Minibinder design against a Faecalibaculum phosphoribosyltransferase domain-containing protein

Target sequence: MLLDDDCLCPECRKRVQELKQTYRIEGRFVHVLYVYNEFMEQLFFQYKEDRDIALAPLFLSGQSRLIRRLRGCRIAALASWPEKTLQRGFDPLTEILRAWNLEADRPWHKTRSFKQSENDPGTRKEVGHLIACTPDTTRQRRPGRLLILDDVLTTGATLDALFSLCPDAQAEALVLAAHPLWLETHKKDRQSHPVFFR

Starting binder sequence: SAASRALQAQIRAYQIARRVLRAAGFPKTVDDALEVLERSGEFMRIRAEVRRQIRPALGPAGRDDAVVDRKLEETARFIARLILEHHQ

All structures and binding outcomes here are computed predictions, and none was measured in an experiment.

1. The starting binder served as the first template, the design to be mutated and compared against. Together, A3L, I11G, I79F and L82Q were predicted to diminish affinity greatly. In the template, Ile11 on helix 1 packed against target Thr154, Thr155, His179 and Leu181, and Leu82 on helix 4 against target Pro180 and Leu181, while Ala3 and Ile79 made little or no contact. The variant could not be placed reliably. Glycine and glutamine plausibly removed needed hydrophobic surface, but no single mutation could be blamed.

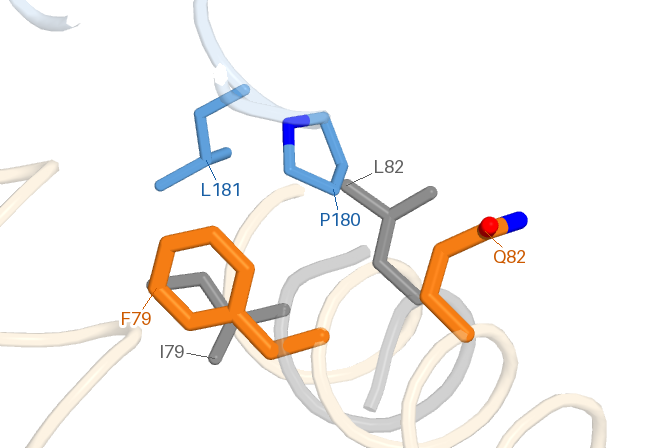
L82Q and I79F overlaid on the template's pose near target Pro180 and Leu181, with old side chains gray, new ones orange and target residues blue. Throughout, dashed lines are the polar contacts of just the one model drawn; some don't hold up in repeat predictions, and the text doesn't count them.

2. In the variant with L7R, R12M, R18P and F26N, predicted recognition of the target was far poorer than in the template. Binder Leu7 had rested on target Thr155 and Leu181, and binder Arg18 had formed a salt bridge with target Glu41; the other two positions had no lasting contact. No dependable complex emerged. A charge in a packing site and a proline within helix 1 were both plausible causes.

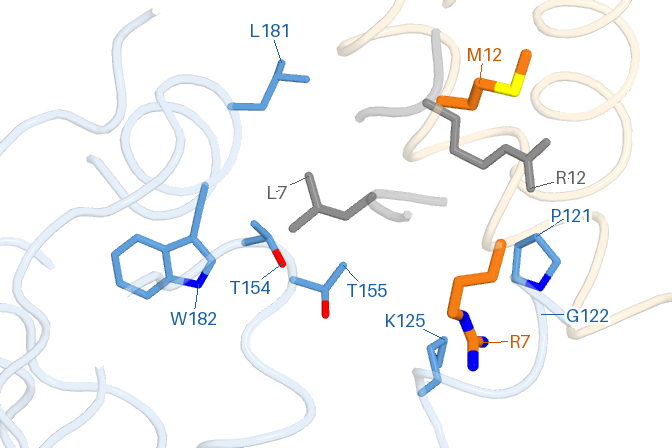
L7R and R12M overlaid on the template's pose, with target Lys125, Thr155, Leu181 and Trp182.

3. H86E on binder helix 4 sent predicted binding sharply up, and this design became the template. His86 had hydrogen-bonded to target Gln17 and the Glu38 backbone and touched Pro180. Glu86 instead lay against target Asn37, close to the like charge of Glu38. Binder Arg18 gained a salt bridge to target Glu38, while binder Leu82 and Gln88 lost contacts with target Leu181 and Phe39, respectively. The new bridge may have helped, but these mixed changes did not readily explain so large a gain.

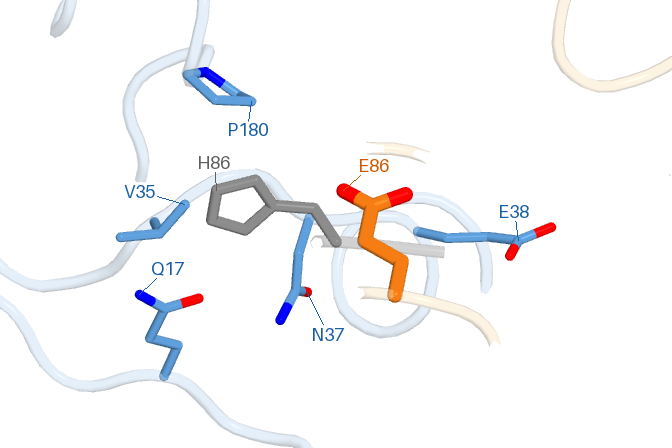
H86E with target Gln17, Asn37, Glu38 and Pro180.

4. With R18N, the prediction was that binding would be severely compromised. Arg18 on binder helix 1 had formed salt bridges with target Glu38 and Glu41. The short, neutral asparagine kept no stable contact, and the binder shifted on the target. This acidic patch appeared to need the reach and positive charge of arginine.

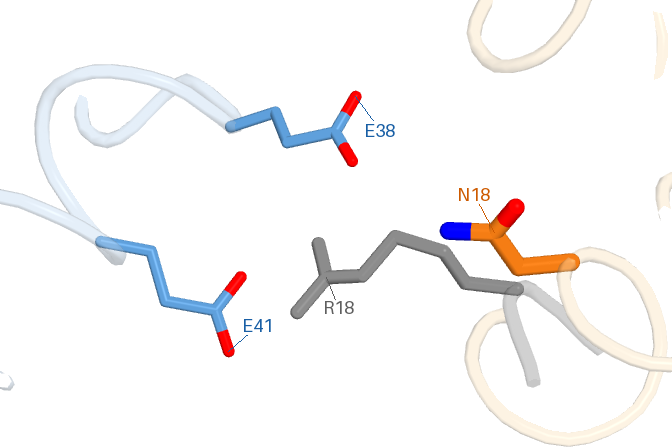
R18N with target Glu38 and Glu41.

5. Y14R on helix 1 was predicted to diminish affinity. Binder Tyr14 had packed against target His179 and Leu181. Arginine kept that packing and added a hydrogen bond to His179 and a salt bridge to target Glu41. However, binder Ile11 lost touch with target Leu181, and binder Arg18 lost its bridge to target Glu38. The new polar contacts apparently did not make up for disturbing the neighbors.

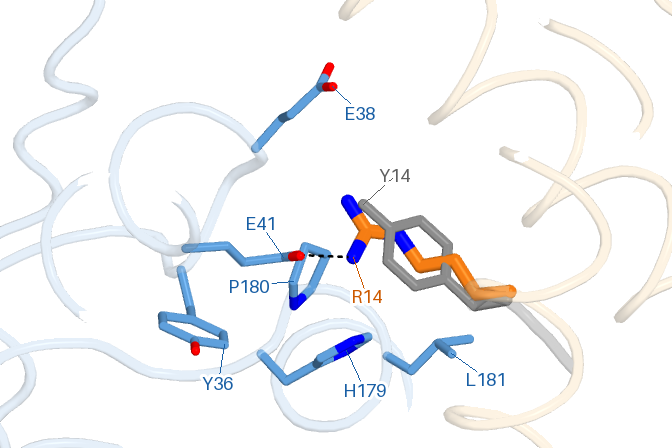
Y14R with target Glu38, Glu41, His179 and Leu181.

6. In the variant with S4Q, L7V, Q10W and I11L, all on helix 1, modelled recognition was far poorer than in the template. Binder Ser4 and Gln10 had only grazed the target, whereas Leu7 had packed against target Thr155, Leu181 and Trp182, and Ile11 against target Thr154, His179 and Leu181. The variant had no trustworthy bound position. Valine and leucine preserved hydrophobicity, so shape may have mattered, although the bulky tryptophan could also have been responsible.

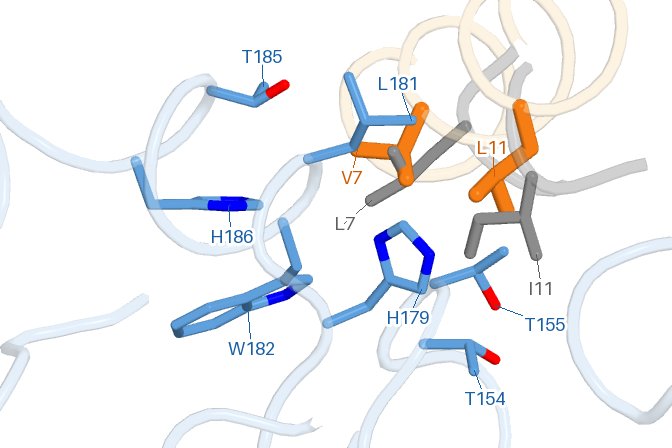
L7V and I11L with target Thr154, Thr155, His179, Leu181 and Trp182.

7. L7M, Q10M, R18Y and E86Y on the binder brought predicted binding far below the template's. The complex was too uncertain for new contacts to be read. Tyrosine could not reproduce the salt bridges of binder Arg18, and design 4 suggested that this loss might suffice. The effects of replacing binder Leu7 beside target Leu181, or binder Glu86 beside target Asn37, could not be separated from it.

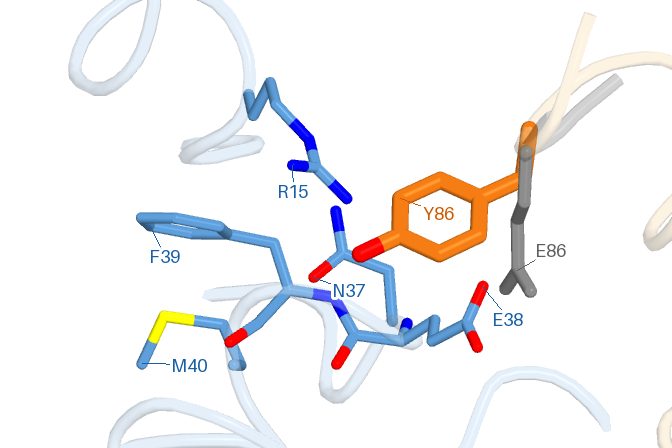
E86Y overlaid on the template's pose, with target Asn37, Glu38 and Phe39.

8. With L7N alone, binding was expected to be badly compromised. Binder Leu7 had fitted against target Thr155, Leu181 and Trp182, and with asparagine there the binder found no convincing placement. A short polar amide was probably a poor substitute for leucine on this largely nonpolar surface.

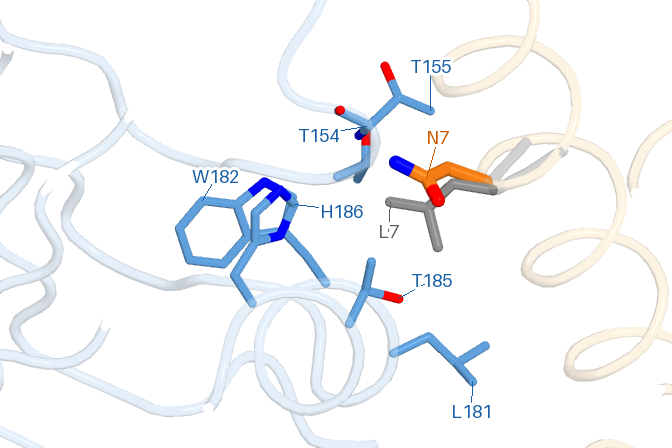
L7N overlaid on the template's pose, with target Thr155, Leu181 and Trp182.

9. L7Q was predicted to leave affinity roughly intact, and the template was kept. The binder, however, sat differently. Gln7 hydrogen-bonded to target Gln17 and packed against target Pro180, in place of leucine's contacts with Thr155, Leu181 and Trp182. Neither amide therefore reproduced leucine's role; glutamine seemed to compensate through another binding arrangement.

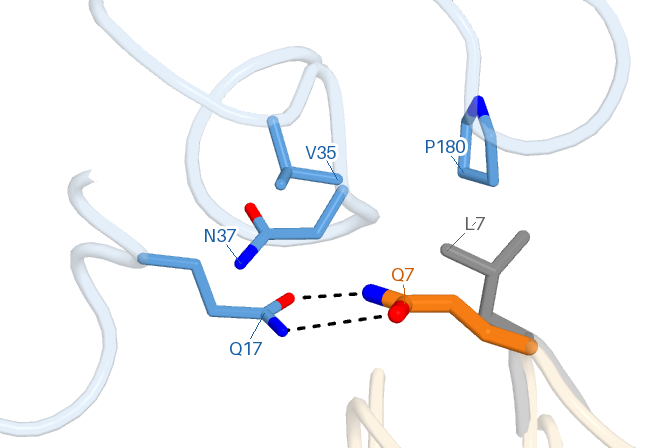
L7Q with the template overlaid on the variant's pose, near target Gln17, Asn37 and Pro180.

10. In the variant with I11R, R63D, F78L and E86S, computed recognition was much poorer than in the template. Binder Phe78 on helix 4 had lain against target Leu181 and Glu184, and binder Glu86 against target Asn37, while Arg63 in a binder loop had no regular partner. No reliable arrangement was found. Putting a long charged side chain in Ile11's packing site was a likely cause, though it was not tested alone.

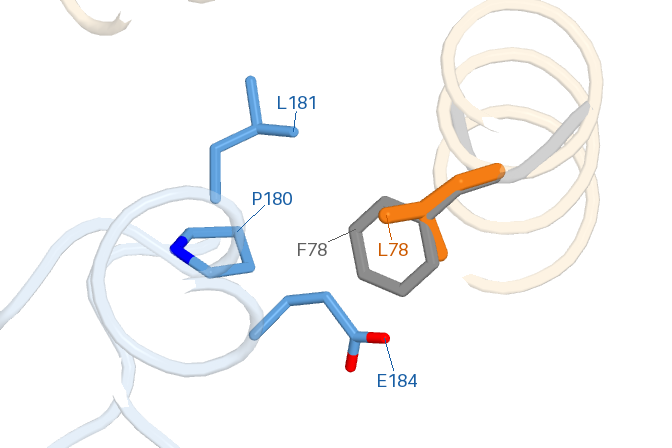
F78L overlaid on the template's pose, with target Pro180, Leu181 and Glu184.

11. Y14N on the binder drove predicted binding steeply down. Tyr14 had covered target His179 and Leu181, and the asparagine variant gave no well-defined complex. Arginine, in design 5, had still reached both residues and cost less. Position 14 thus seemed to need a side chain large enough to pack there, with the aromatic ring preferred.

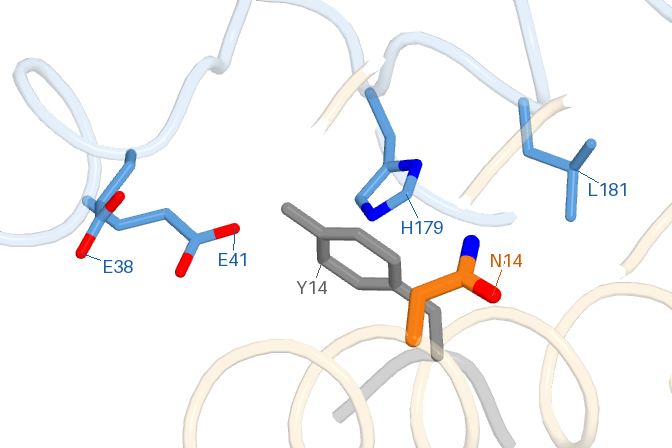
Y14N with target Glu41, His179 and Leu181.

12. With Q15Y on helix 1, binding was expected to improve, and this design became the template. Binder Gln15 had made no persistent contact. Tyrosine packed against target Glu41 and His179 and hydrogen-bonded to both, and binder His87 gained a hydrogen bond to target Glu38. A ring tipped with a hydroxyl likely suited this polar site, extending the interface while the existing contacts stayed in place.

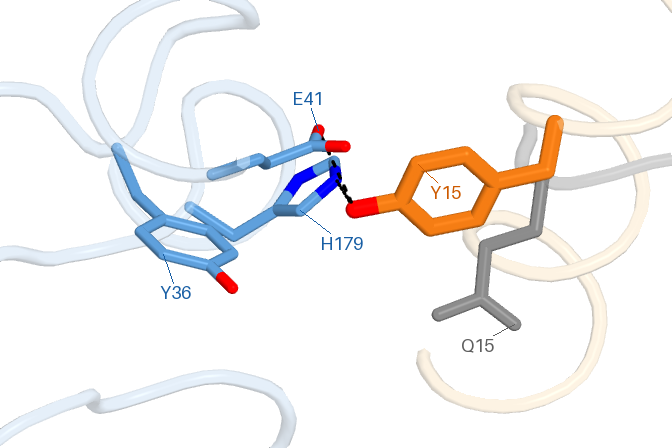
Q15Y with target Tyr36, Glu41 and His179.

13. S1G, S4Q, R5Q and F78K together were predicted to enhance affinity, and all passed into the template. Where binder Ser4 had only brushed target Thr155 and Ala157, Gln4 packed against them and hydrogen-bonded to target Asp160. Binder Gly1 and Gln5 gave up a faint contact and a salt bridge, respectively, with target Glu126. Lys78 retained phenylalanine's packing against target Leu181 and Glu184. Elsewhere on the binder, Arg81 gained a salt bridge to target Glu184, Leu82 regained target Leu181, and Glu86 hydrogen-bonded to the backbone of target Glu38. The gain could not be assigned to one mutation.

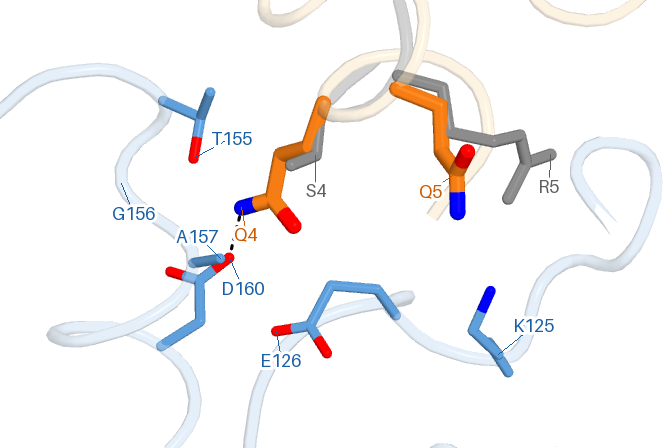
S4Q and R5Q with target Glu126, Thr155, Ala157 and Asp160.

14. In the Q10F variant, predicted recognition was about equal to that of the template, which was kept. Like glutamine, phenylalanine at this helix 1 position only skimmed target Leu181. Binder Lys78 lost its contact with Leu181, and binder His87 its hydrogen bond to target Glu38, without evident cost. The added hydrophobic surface probably lay too far toward the rim to be useful.

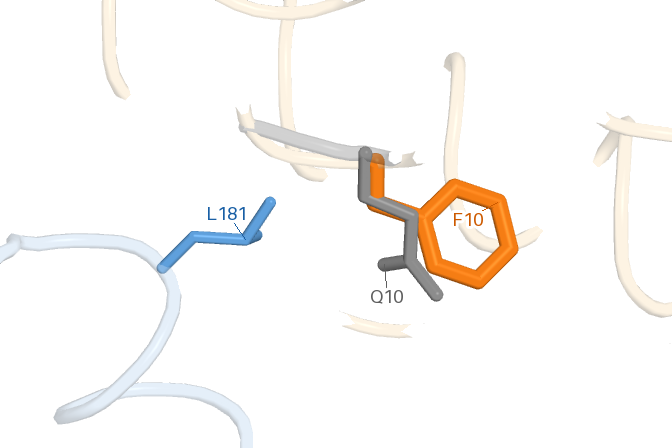
Q10F with target Leu181.

15. Q8E on binder helix 1 left predicted binding essentially flat and was not carried forward. Gln8 had packed against target Thr155, which glutamate scarcely reached. That contact appeared to contribute little, and a negative charge was tolerated here.

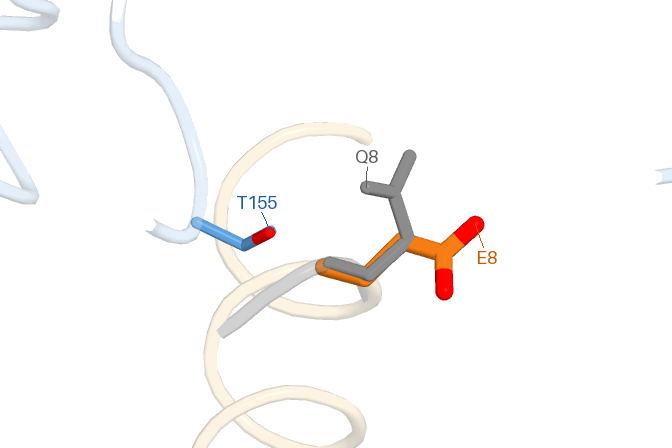
Q8E with target Thr155.

16. With Q4A, binding was expected to be largely untouched, and the template kept Gln4. Alanine lost the hydrogen bond to target Asp160 and most of the packing against target Thr155 and Ala157. Those contacts therefore seemed dispensable, and were unlikely to account by themselves for the gain in design 13.

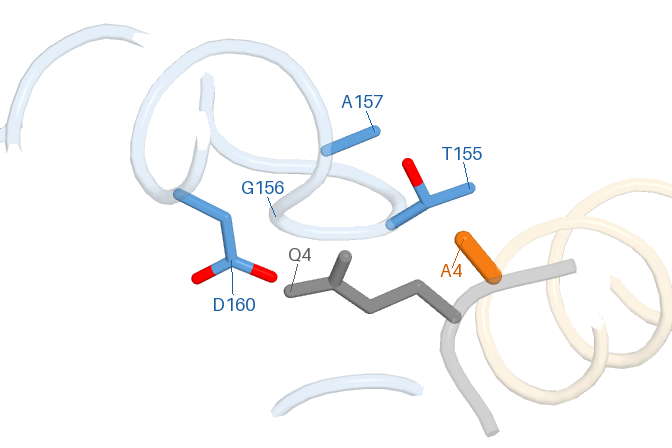
Q4A with target Thr155, Ala157 and Asp160.

The best design overall was design 13, which carried S1G, S4Q, R5Q, Q15Y, F78K and H86E. Its interface was modelled with confidence, and its predicted binding was far better than that of the starting binder.

Final binder sequence: GAAQQALQAQIRAYYIARRVLRAAGFPKTVDDALEVLERSGEFMRIRAEVRRQIRPALGPAGRDDAVVDRKLEETARKIARLILEEHQ

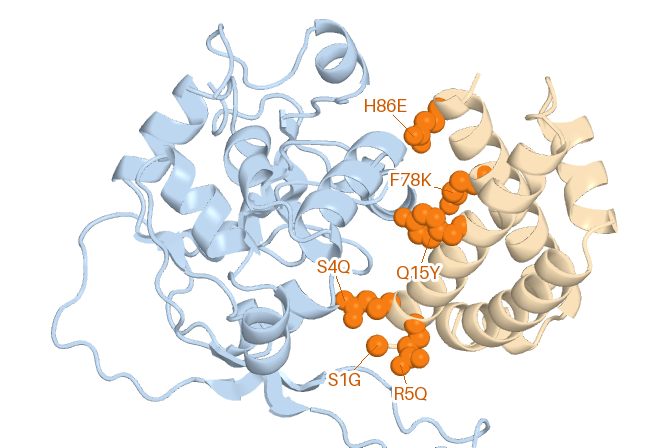
The whole final complex, with the target pale blue, the binder pale orange and side chains that differ from the start as orange spheres.

The predictions favored a binder whose helix 1 laid Leu7, Ile11 and Tyr14 across the target surface formed by Thr154, Thr155, His179, Leu181 and Trp182. Beside this hydrophobic core, they favored a long positive side chain, Arg18, facing target Glu38 and Glu41, and a tyrosine at binder position 15 to pack and hydrogen-bond with target Glu41 and His179. On binder helix 4, glutamate was strongly preferred to histidine at position 86, for reasons that remained unclear. Binder Lys78, Ile79, Arg81 and Leu82 covered target Pro180, Leu181 and Glu184, and binder Arg22 paired with target Glu38, though none of these was tested alone.

Binder positions 4, 8 and 10 tolerated the single mutations tried. The changes to avoid, according to the predictions, were short polar side chains at positions 7, 14 and 18, and arginine at 14. Replacing Ile11 also looked risky, although that evidence came only from combined mutations.